Biochemist: The target is a DUF1659 domain-containing protein from Vagococcus lutrae, and the binder is a nanobody.
Target sequence: MKEWISNQVELHFAVDGEEKMKKQTISNIIQNPAESDVLAYARLIERLVPEKMNLDSTVLVEKTRFTA
Starting nanobody, our first parent sequence: QVQLVESGGGLVQAGGSLRLSCAVSGRISSNAYMGWFRQAPGKEREFVATIIAGDDEPLYADSVKGRFTISRDTAKNMVFLQMNSLKIEDTALYYCAVLNLVLLGRSGSGLAYLYWGQGTQVTVSS

Backbone model:
């Protein structure tokens, strides 16, 4: 049996003056989210982070369970 | 239909402490972003701190790191800003902000709404 469990969206930020990127995670994302919605969320969250953080990429993380 | 009411501002001497509260009325998602911003007279609104419901670490402006702590009471739908070691430069109108990510149902809309409060004044004197 194949069962979708959950989705998360990871926002990966480049930080001015730092080598390591920072990640912010949005949980409880619906199944099969539209790309345009995911990117719109990311742009809105960018307004709520320090100015030195610049959005580099957005990653959809899907979790699915398989059982016999 | 989300409303934000800030409280806890006031007049305080430099080196003192204040605790700001933001009461959020209305329905917000478990993955909402919540934060504090501030605006001093003649200046642009600037980021202070944000917190998301989840395991991610809160974010702070460099100017407040180590002095301010953001926290959330999920059961009461409140967000707080503990401000310690206050400086004259912290004088500003402090705003609560909520980005509500409305992801309803299996085929729900990916709607997102950014709400702002009216602000609470913090004045730090020498």
């Amino acid at each position: 049996m194949k069962e979708w469990i959950s989705n998360q969206v990871e926002l990966h930020f480049a930080v001015d003056g730092e080598e390591k990127m920072k990640k912010q995670t949005i949980s409880n994302i619906i199944q099969n989210p539209a790309e345009s919605d995911v990117l719109a969320y990311a742009r809105l969250i960018e307004r709520l982070v320090p100015e030195k953080m610049n959005l580099d990429s957005t990653v959809l993380v899907e979790k699915t369970r398989f059982t016999a | 239909q989300v409303q934000l009411v800030e409280s806890g501002g006031g007049l305080v001497q430099a080196g003192g402490s204040l605790r700001l509260s933001c009461a959020v009325s209305g329905r917000i998602s478990s993955n909402a972003y919540m934060g504090w911003f501030r605006q001093a007279p003649g200046k642009e609104r600037e980021f202070v701190a944000t917190i998301i419901a989840g395991d991610d670490e809160p974010l702070y402006a460099d100017s407040v790191k180590g002095r301010f702590t953001i926290s959330r009471d999920t059961a009461k739908n409140m967000v707080f800003l503990q401000m310690n070691s206050l400086k004259i430069e912290d004088t500003a109108l402090y705003y609560c902000a909520v980005l509500n990510l409305v992801l309803l149902g299996r085929s729900g809309s990916g709607l997102a709404y950014l709400y702002w409060g009216q602000g609470t004044q913090v004045t730090v004197s020498s």
Where does the nanobody sit?

Structural biologist: On a largely greasy patch. Target helix residues Y41, L44, I45 and L48 form its center, strand residues K23 to I26 flank it, and loops S27 to I30 and V49 to K52 complete it. In the nanobody, CDR3 residue L99 rests on L44, I45 and L48, CDR2 residues D56 and L59 reach the strand side, and framework D62 forms a salt bridge with K52. Residues are numbered sequentially along each chain, not by an antibody scheme. Structures and outcomes alike come from a prediction model, and no experiment has tested them.

Biochemist: Take a variant with I52Y in CDR2 and L101G, G108D and G110A in CDR3. What happens?

Structural biologist: Together they are expected to reduce affinity greatly, so the parent sequence stays. Before, L101 lies against the target's Y41, while I52 lightly meets Q24, T25 and I26, G108 grazes I30 and G110 grazes D37. The variant's interface isn't modelled confidently enough to read new contacts. L101->G removes a greasy side chain from Y41, which may contribute, but the four mutations can't be separated.

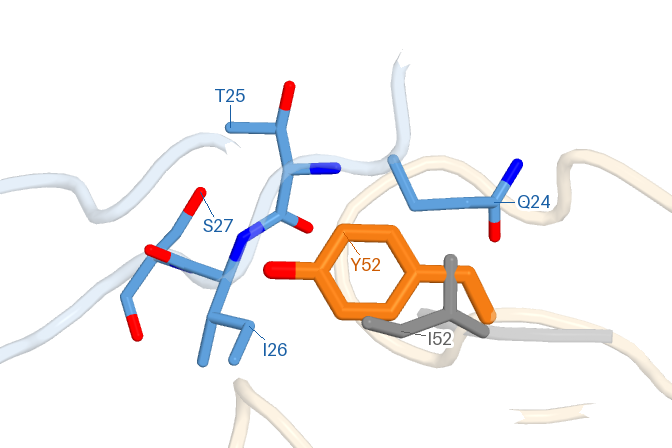
I52Y, with the old side chain in gray, the new one in orange and target residues Q24, T25, I26 and S27 in blue; the variant is laid onto the earlier design's pose. Each close-up shows one of several predicted models, with close polar atoms joined by dashes; the text counts only contacts that most of the models share.

Biochemist: What about S30L in CDR1 with L99F and L103I in CDR3?

Structural biologist: This variant, too, is expected to lose a great deal of affinity, and the parent sequence is kept. S30 hydrogen-bonds to the target's N28, L99 fills the space by L44, I45 and L48, and L103 only brushes I30. The new pose is too uncertain to compare. A leucine side chain can't replace serine's hydrogen bond, a possible part of the loss, though L99F may matter as much.

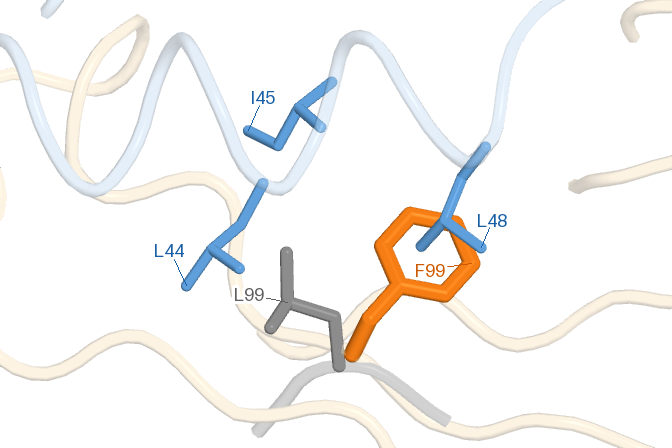
L99F beside target residues L44, I45 and L48, with the variant laid onto the earlier design's pose.

Biochemist: And L103G in CDR3 by itself?

Structural biologist: Affinity is expected to stay about the same, so the parent sequence is unchanged. L103 makes only light contact with the target's I30, and G103 makes no lasting contact. Little was there to lose, which probably explains the flat result.

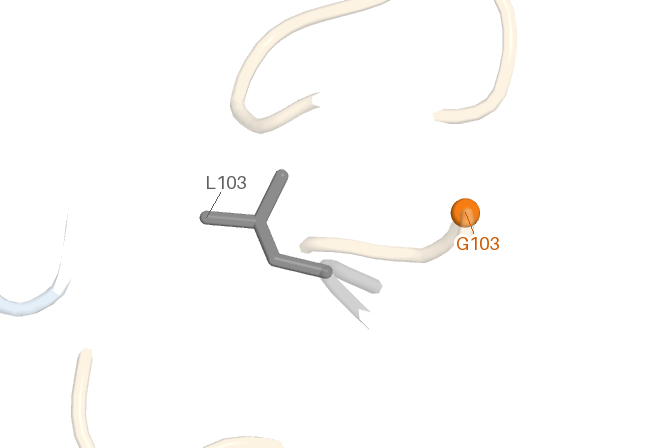
L103G, with the old binder laid onto the new pose; no target residue is close enough to be drawn.

Biochemist: Next, L59I in CDR2 with S109F and L114F in CDR3.

Structural biologist: The combination is expected to reduce affinity, and we keep the parent sequence. L59 touches the target's Q24, V49 and M53, L114 sits on L48, and S109 has no steady contact. With no reliable pose for the variant, the cause stays open. All three replacements are greasy, so losing hydrophobic character can't be the explanation; shape may be.

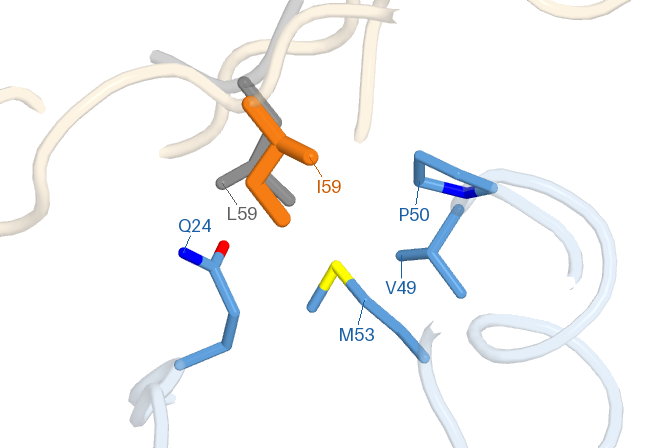
L59I and target residues Q24, V49, P50 and M53.

Biochemist: How about S30Q in CDR1, D56Q in CDR2, and L111G and L114W in CDR3?

Structural biologist: Reduced affinity is the expectation here, leaving the parent sequence in place. S30 bonds to the target's N28. D56 lies on Q24 and T25, and its side chain hydrogen-bonds to T25's backbone. L114 covers L48, while L111 has no steady contact. The variant's contacts can't be read with confidence. Glutamine is longer than serine or aspartate and may not fit the same bonds, but L114W could equally be at fault.

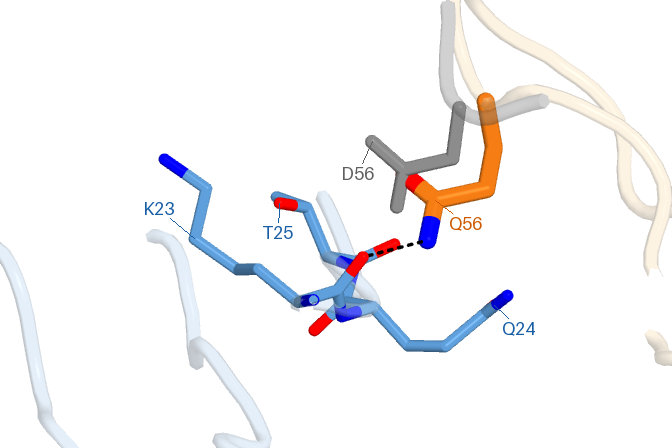
D56Q near target residues K23, Q24 and T25.

Biochemist: Now a different change at that CDR2 position, D56N alone.

Structural biologist: D56->N is expected to enhance affinity, and N56 enters the parent sequence. The asparagine keeps the side-chain hydrogen bond to the target's T25 backbone and the contact with Q24, but gives up the contact with T25's side. The contacts therefore don't explain the gain. Asparagine is neutral and about the same size as aspartate, so removing the charge may be what helps.

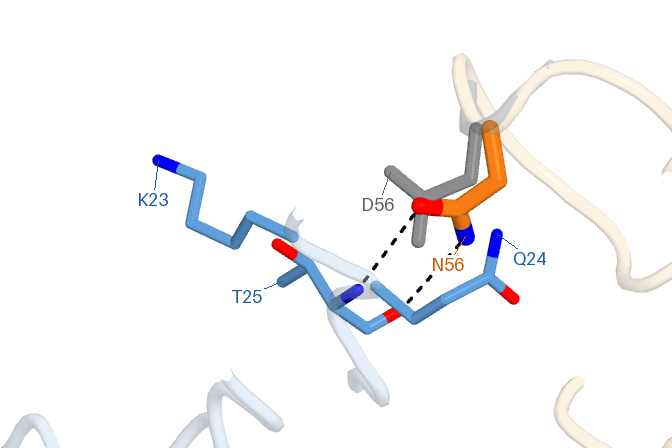
D56N near target residues K23, Q24 and T25.

Biochemist: Its neighbor, then: E57R, also in CDR2?

Structural biologist: That mutation is expected to reduce affinity, so E57 remains. E57 only grazes the target's Q24. R57 gains a hydrogen bond to the backbone of K23, and L103 settles on I30, but N56 loses both its contact with Q24 and its bond to T25. The new bond apparently doesn't repay those losses.

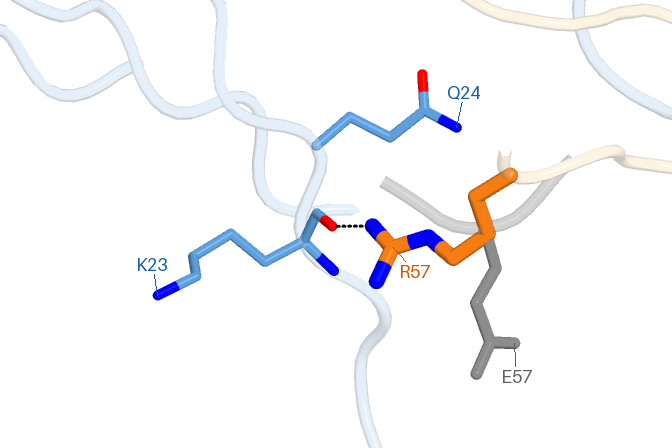
E57R with target residues K23 and Q24.

Biochemist: Consider Y33F in CDR1, E57T in CDR2, and L99G and G108F in CDR3.

Structural biologist: A large drop in affinity is expected, and the parent sequence stands. In it, Y33 hydrogen-bonds to the target's Q24 and lies on Q24, I26 and I45, while L99 covers L44, I45 and L48. E57 offers slight contact and G108 none that is steady. The variant has no dependable pose. L99->G strips a greasy side chain from a greasy patch, and Y33->F removes a hydroxyl; either could hurt.

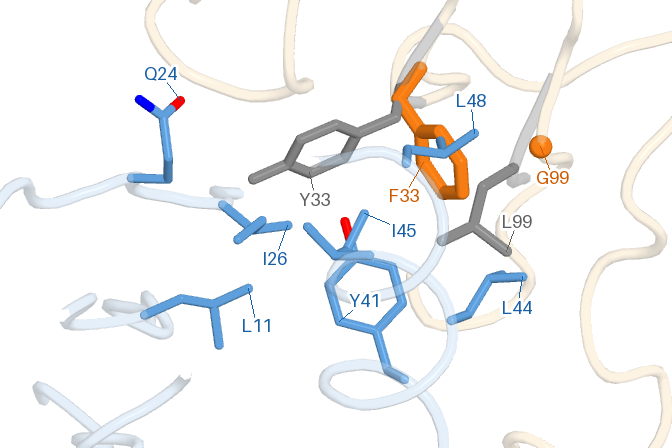
Y33F and L99G among target residues L11, Q24, I26, Y41, L44, I45 and L48.

Biochemist: What do Y33D in CDR1 and A97K and A112P in CDR3 do together?

Structural biologist: They are expected to reduce affinity, so none is adopted. D33 bonds to the target's Y41 and touches Y41 and I45, but loses Q24 and I26. K97 gains L48, and P112 trades Y41 for L44. Elsewhere, T50 gains a bond to L48's backbone and I52 reaches Q24, while S30 loses N28 and L101 loses I26. A small charged side chain probably suits this greasy area less than tyrosine.

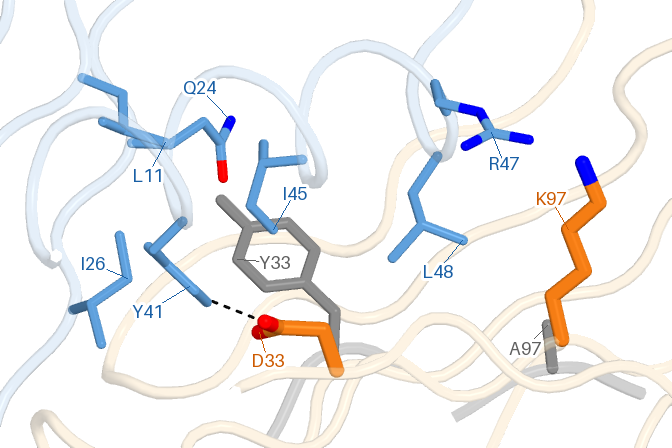
Y33D and A97K among target residues L11, Q24, I26, Y41, I45, R47 and L48.

Biochemist: And L59V in CDR2, on its own?

Structural biologist: L59->V is expected to reduce affinity, and L59 is retained. The leucine reaches the target's Q24, V49, P50 and M53; the valine keeps only P50. L103 picks up Y41, evidently without making up the difference. Valine's shorter side chain likely leaves part of this pocket unfilled.

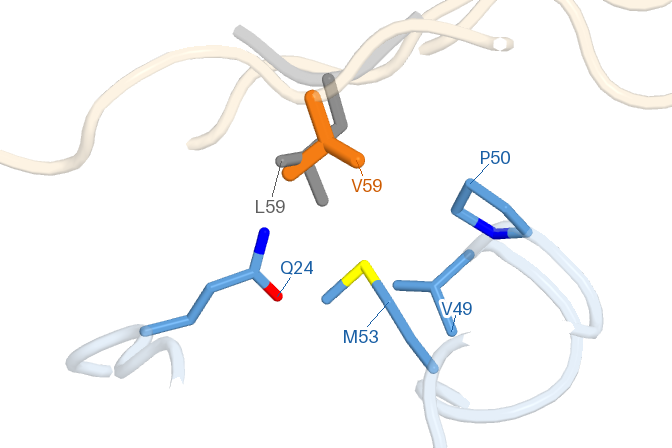
L59V beside target residues Q24, V49, P50 and M53.

Biochemist: Try N56D in CDR2 with L101P, V102P and A112P in CDR3.

Structural biologist: Affinity is expected to fall, and the parent sequence keeps N56. D56 actually adds contact with the target's T25 and a second hydrogen bond to it. L101 moves from I26 to Y41, V102 goes from grazing Y41 to resting on it, and P112 adds L44. L99 also gains Y41, and L103 gains D37. The clear loss is Y33's bond to Q24, which may matter, but these contacts don't really account for the result.

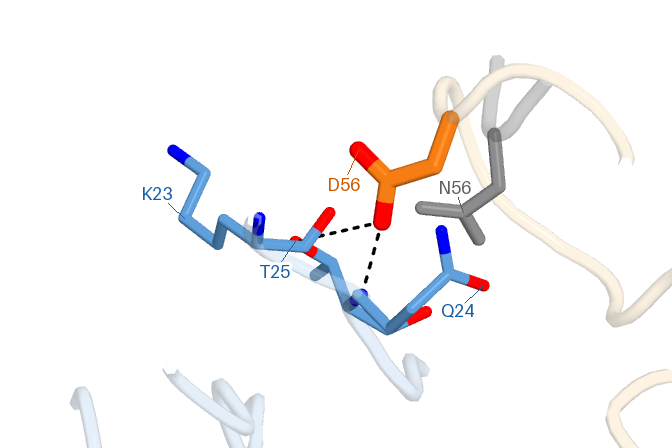
N56D near target residues K23, Q24 and T25.

Biochemist: Next are three CDR3 mutations: L103G, G105I and A112P.

Structural biologist: This set is expected to enhance affinity, and all three join the parent sequence. G103's backbone hydrogen-bonds to the target's Y41, I105 covers N28, and P112 widens its contact from Y41 to A40, Y41 and L44. L99 also gains Y41, and L104 pairs backbone to backbone with I30, while S30 loses N28. The broader CDR3 contact plausibly helps. L103G alone was neutral in the starting sequence, but credit within the trio can't be divided.

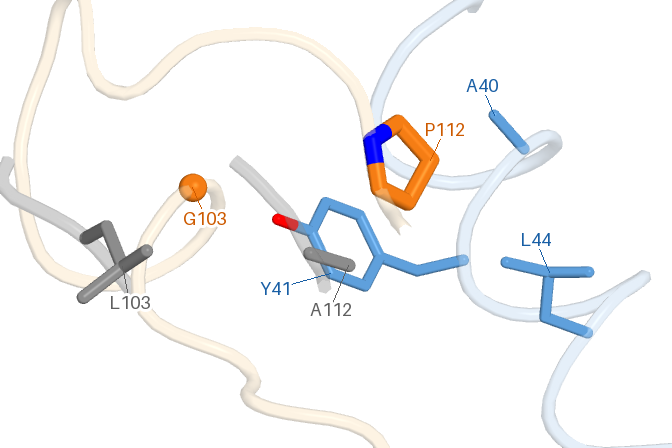
A112P and L103G with target residues A40, Y41 and L44.

Biochemist: What does V102R in CDR3 do?

Structural biologist: It is expected to leave affinity about where it was, so V102 stays. Valine and arginine alike only skim the target's Y41. A side chain with so little contact probably has little influence, even when its charge changes.

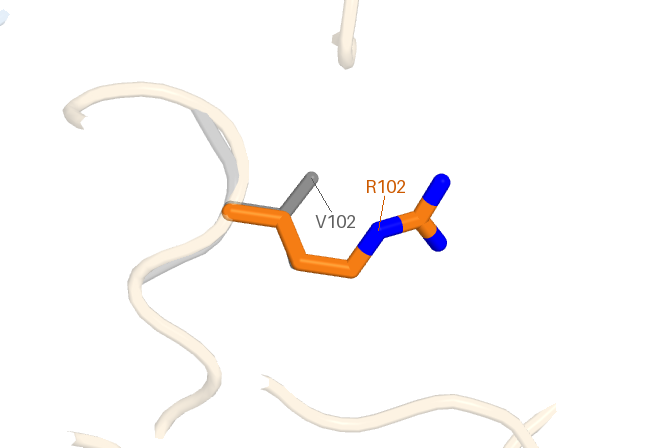
V102R, with no target residue close enough to be drawn.

Biochemist: Then N56Y in CDR2 with G103H and R106G in CDR3?

Structural biologist: Lower affinity is expected, and the parent sequence holds. Y56 loses N56's contact with the target's Q24 and its bond to T25. H103 exchanges the backbone bond to Y41 for a bond to D37 and contact with D37 and Y41. Position 106 grazes I30 either way, and Y33 no longer touches Q24. The lost polar anchor at 56 may outweigh what H103 gains.

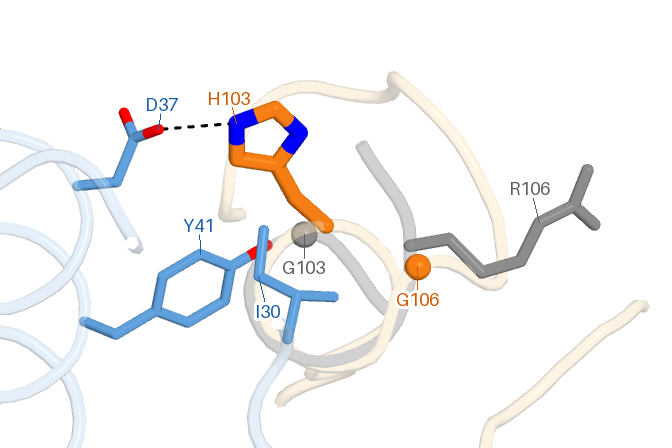
G103H and R106G with target residues I30, D37 and Y41.

Biochemist: How do A53P in CDR2 and N100D, R106S and Y113Q in CDR3 fare?

Structural biologist: As a group they are expected to enhance affinity, and all four are carried forward. P53 now rests on the target's I26, where A53 had no steady contact. Positions 100, 106 and 113 still only brush Y41, I30 and L44, respectively. I52 gains Q24 and L101 gains I45. The added greasy contact may help, though the group doesn't show which mutation matters.

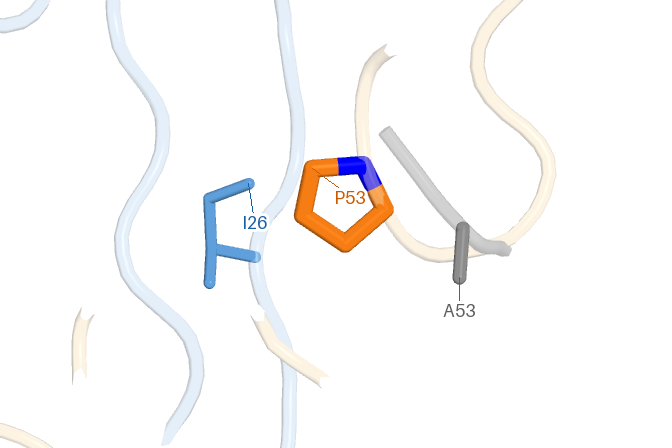
A53P and target residue I26.

Biochemist: And I52F in CDR2?

Structural biologist: I52->F is expected to reduce affinity greatly, so I52 stays. F52 keeps the target's Q24 and adds V49, yet Y33 loses Q24 and I26, and L101 loses I45. The larger aromatic ring probably disturbs its neighbors more than its own contact repays.

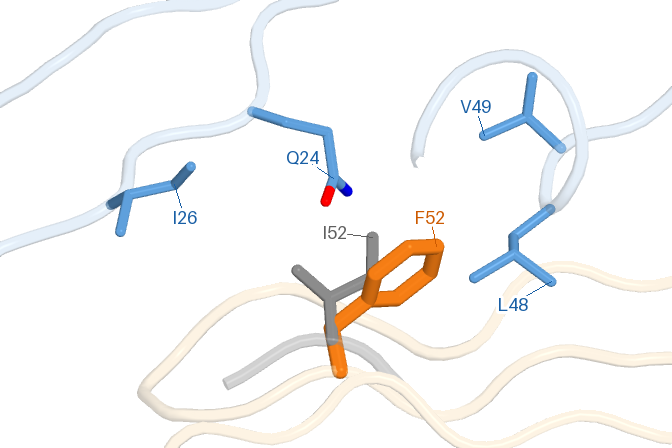
I52F among target residues Q24, I26, L48 and V49.

Biochemist: Look at L59T in CDR2 with L104R and P112Y in CDR3.

Structural biologist: Affinity is expected to drop sharply, and the parent sequence is kept. The whole pose shifts. T59 bonds to the target's Q24 but loses V49 and M53. L104 had covered I29, D37, V38 and Y41 and paired with I30's backbone; R104 only skims I30. Y112 keeps its predecessor's contacts and adds a bond to D37's backbone. I105 gains D37, while Y33 and P53 lose I26 and T50 loses its bond to L48. Losing L104's greasy contacts is a likely contributor.

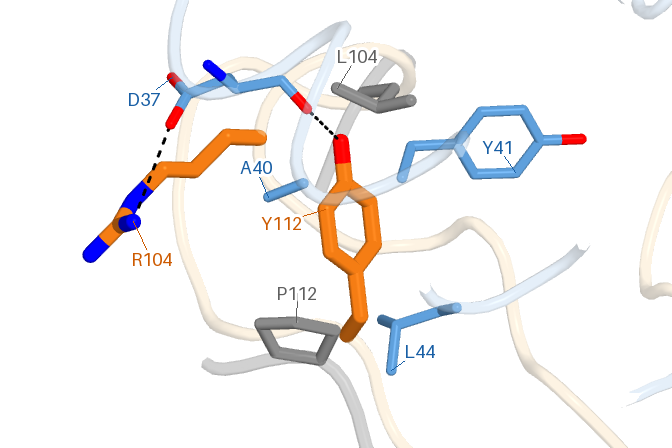
L104R and P112Y with target residues D37, A40, Y41 and L44, the old binder laid onto the new pose.

Biochemist: What if P112Y comes with I52K in CDR2 and L101M in CDR3?

Structural biologist: This variant is expected to reduce affinity, and the parent sequence remains. K52 swaps contact with the target's Q24 for a bond to T25's backbone. M101 loses I26 but keeps Y41 and I45. Y112 gains contact with D37 and a bond to it, but loses L44. Hydrogen bonds from N31 to S27, T50 to L48 and N56 to T25 all vanish, which plausibly outweighs the gains.

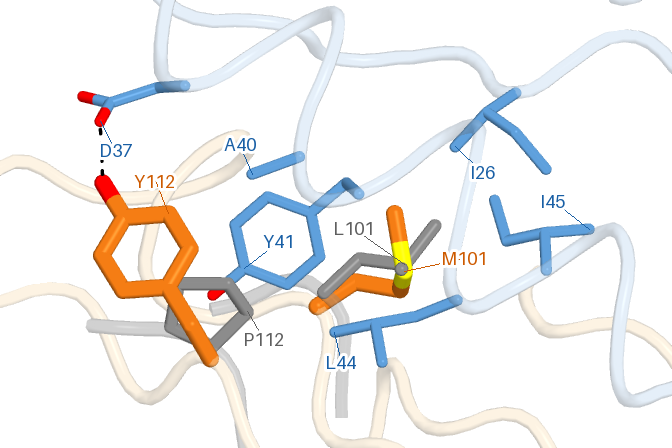
P112Y and L101M among target residues I26, D37, A40, Y41, L44 and I45.

Biochemist: And N31W and Y33F in CDR1 with L114M in CDR3?

Structural biologist: A severe loss of affinity is expected, so the parent sequence stands. W31 gives up N31's bond to the target's S27 backbone for contact with I26 and S27. F33 keeps I45 and L48 but loses Q24, including the hydrogen bond, and I26. M114 still covers R47 and L48, and P53 loses I26. Two lost polar links may explain much of this, though the mutations aren't separated.

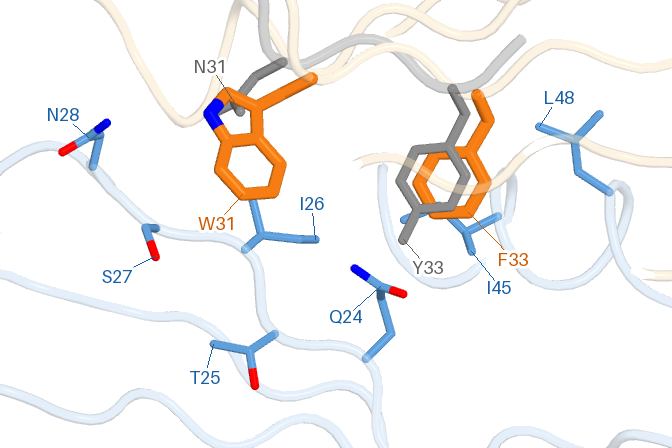
Y33F and N31W among target residues Q24, T25, I26, S27, N28, I45 and L48.

Biochemist: Which sequence do we finish with?

Structural biologist: The parent sequence that has stood since A53P, N100D, R106S and Y113Q were added. It also carries D56N, L103G, G105I and A112P, and its predicted affinity is far better than the starting nanobody's.
Final nanobody: QVQLVESGGGLVQAGGSLRLSCAVSGRISSNAYMGWFRQAPGKEREFVATIIPGDNEPLYADSVKGRFTISRDTAKNMVFLQMNSLKIEDTALYYCAVLDLVGLISSGSGLPQLYWGQGTQVTVSS

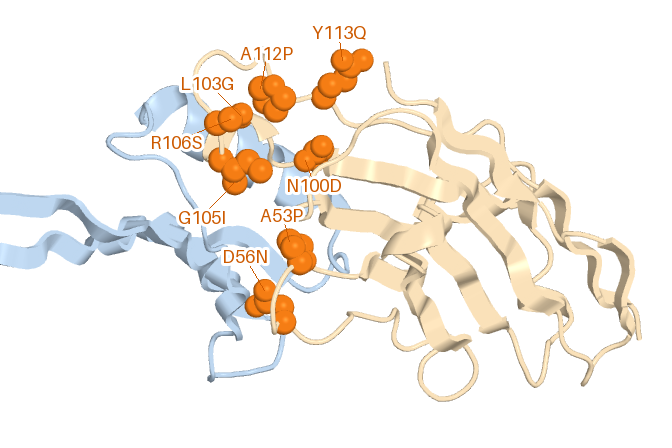
The whole final complex, with the target in pale blue, the binder in pale orange and the side chains that differ from the start as orange spheres.

Biochemist: So what does this target want from a binder?

Structural biologist: The predictions favor greasy side chains over the helix, framed by a few polar anchors. L99 and L101 cover Y41 and I45, L104 reaches I29, V38 and Y41, and L114 meets L48. Every variant that replaces one of these leucines does worse, though always alongside other mutations. L59 has firmer support, since shortening it to valine is harmful by itself. At 52, isoleucine is favored over phenylalanine, again in a single-mutation test.

For the anchors, Y33 combines aromatic contact with a bond to Q24, and N31 bonds to S27's backbone. N56 bonds to T25's backbone, and asparagine beats aspartate there when tested alone. Glycine at 103 is tolerated and can bond to Y41 through its backbone. P112 and P53 appear in improved groups, but their own shares are unknown, and P112 also appears in groups that do worse.

What the predictions advise against is bulk at 52, arginine at 57, and trading an established anchor for a new contact nearby. Position 102, by contrast, seems free to vary, at least between valine and arginine.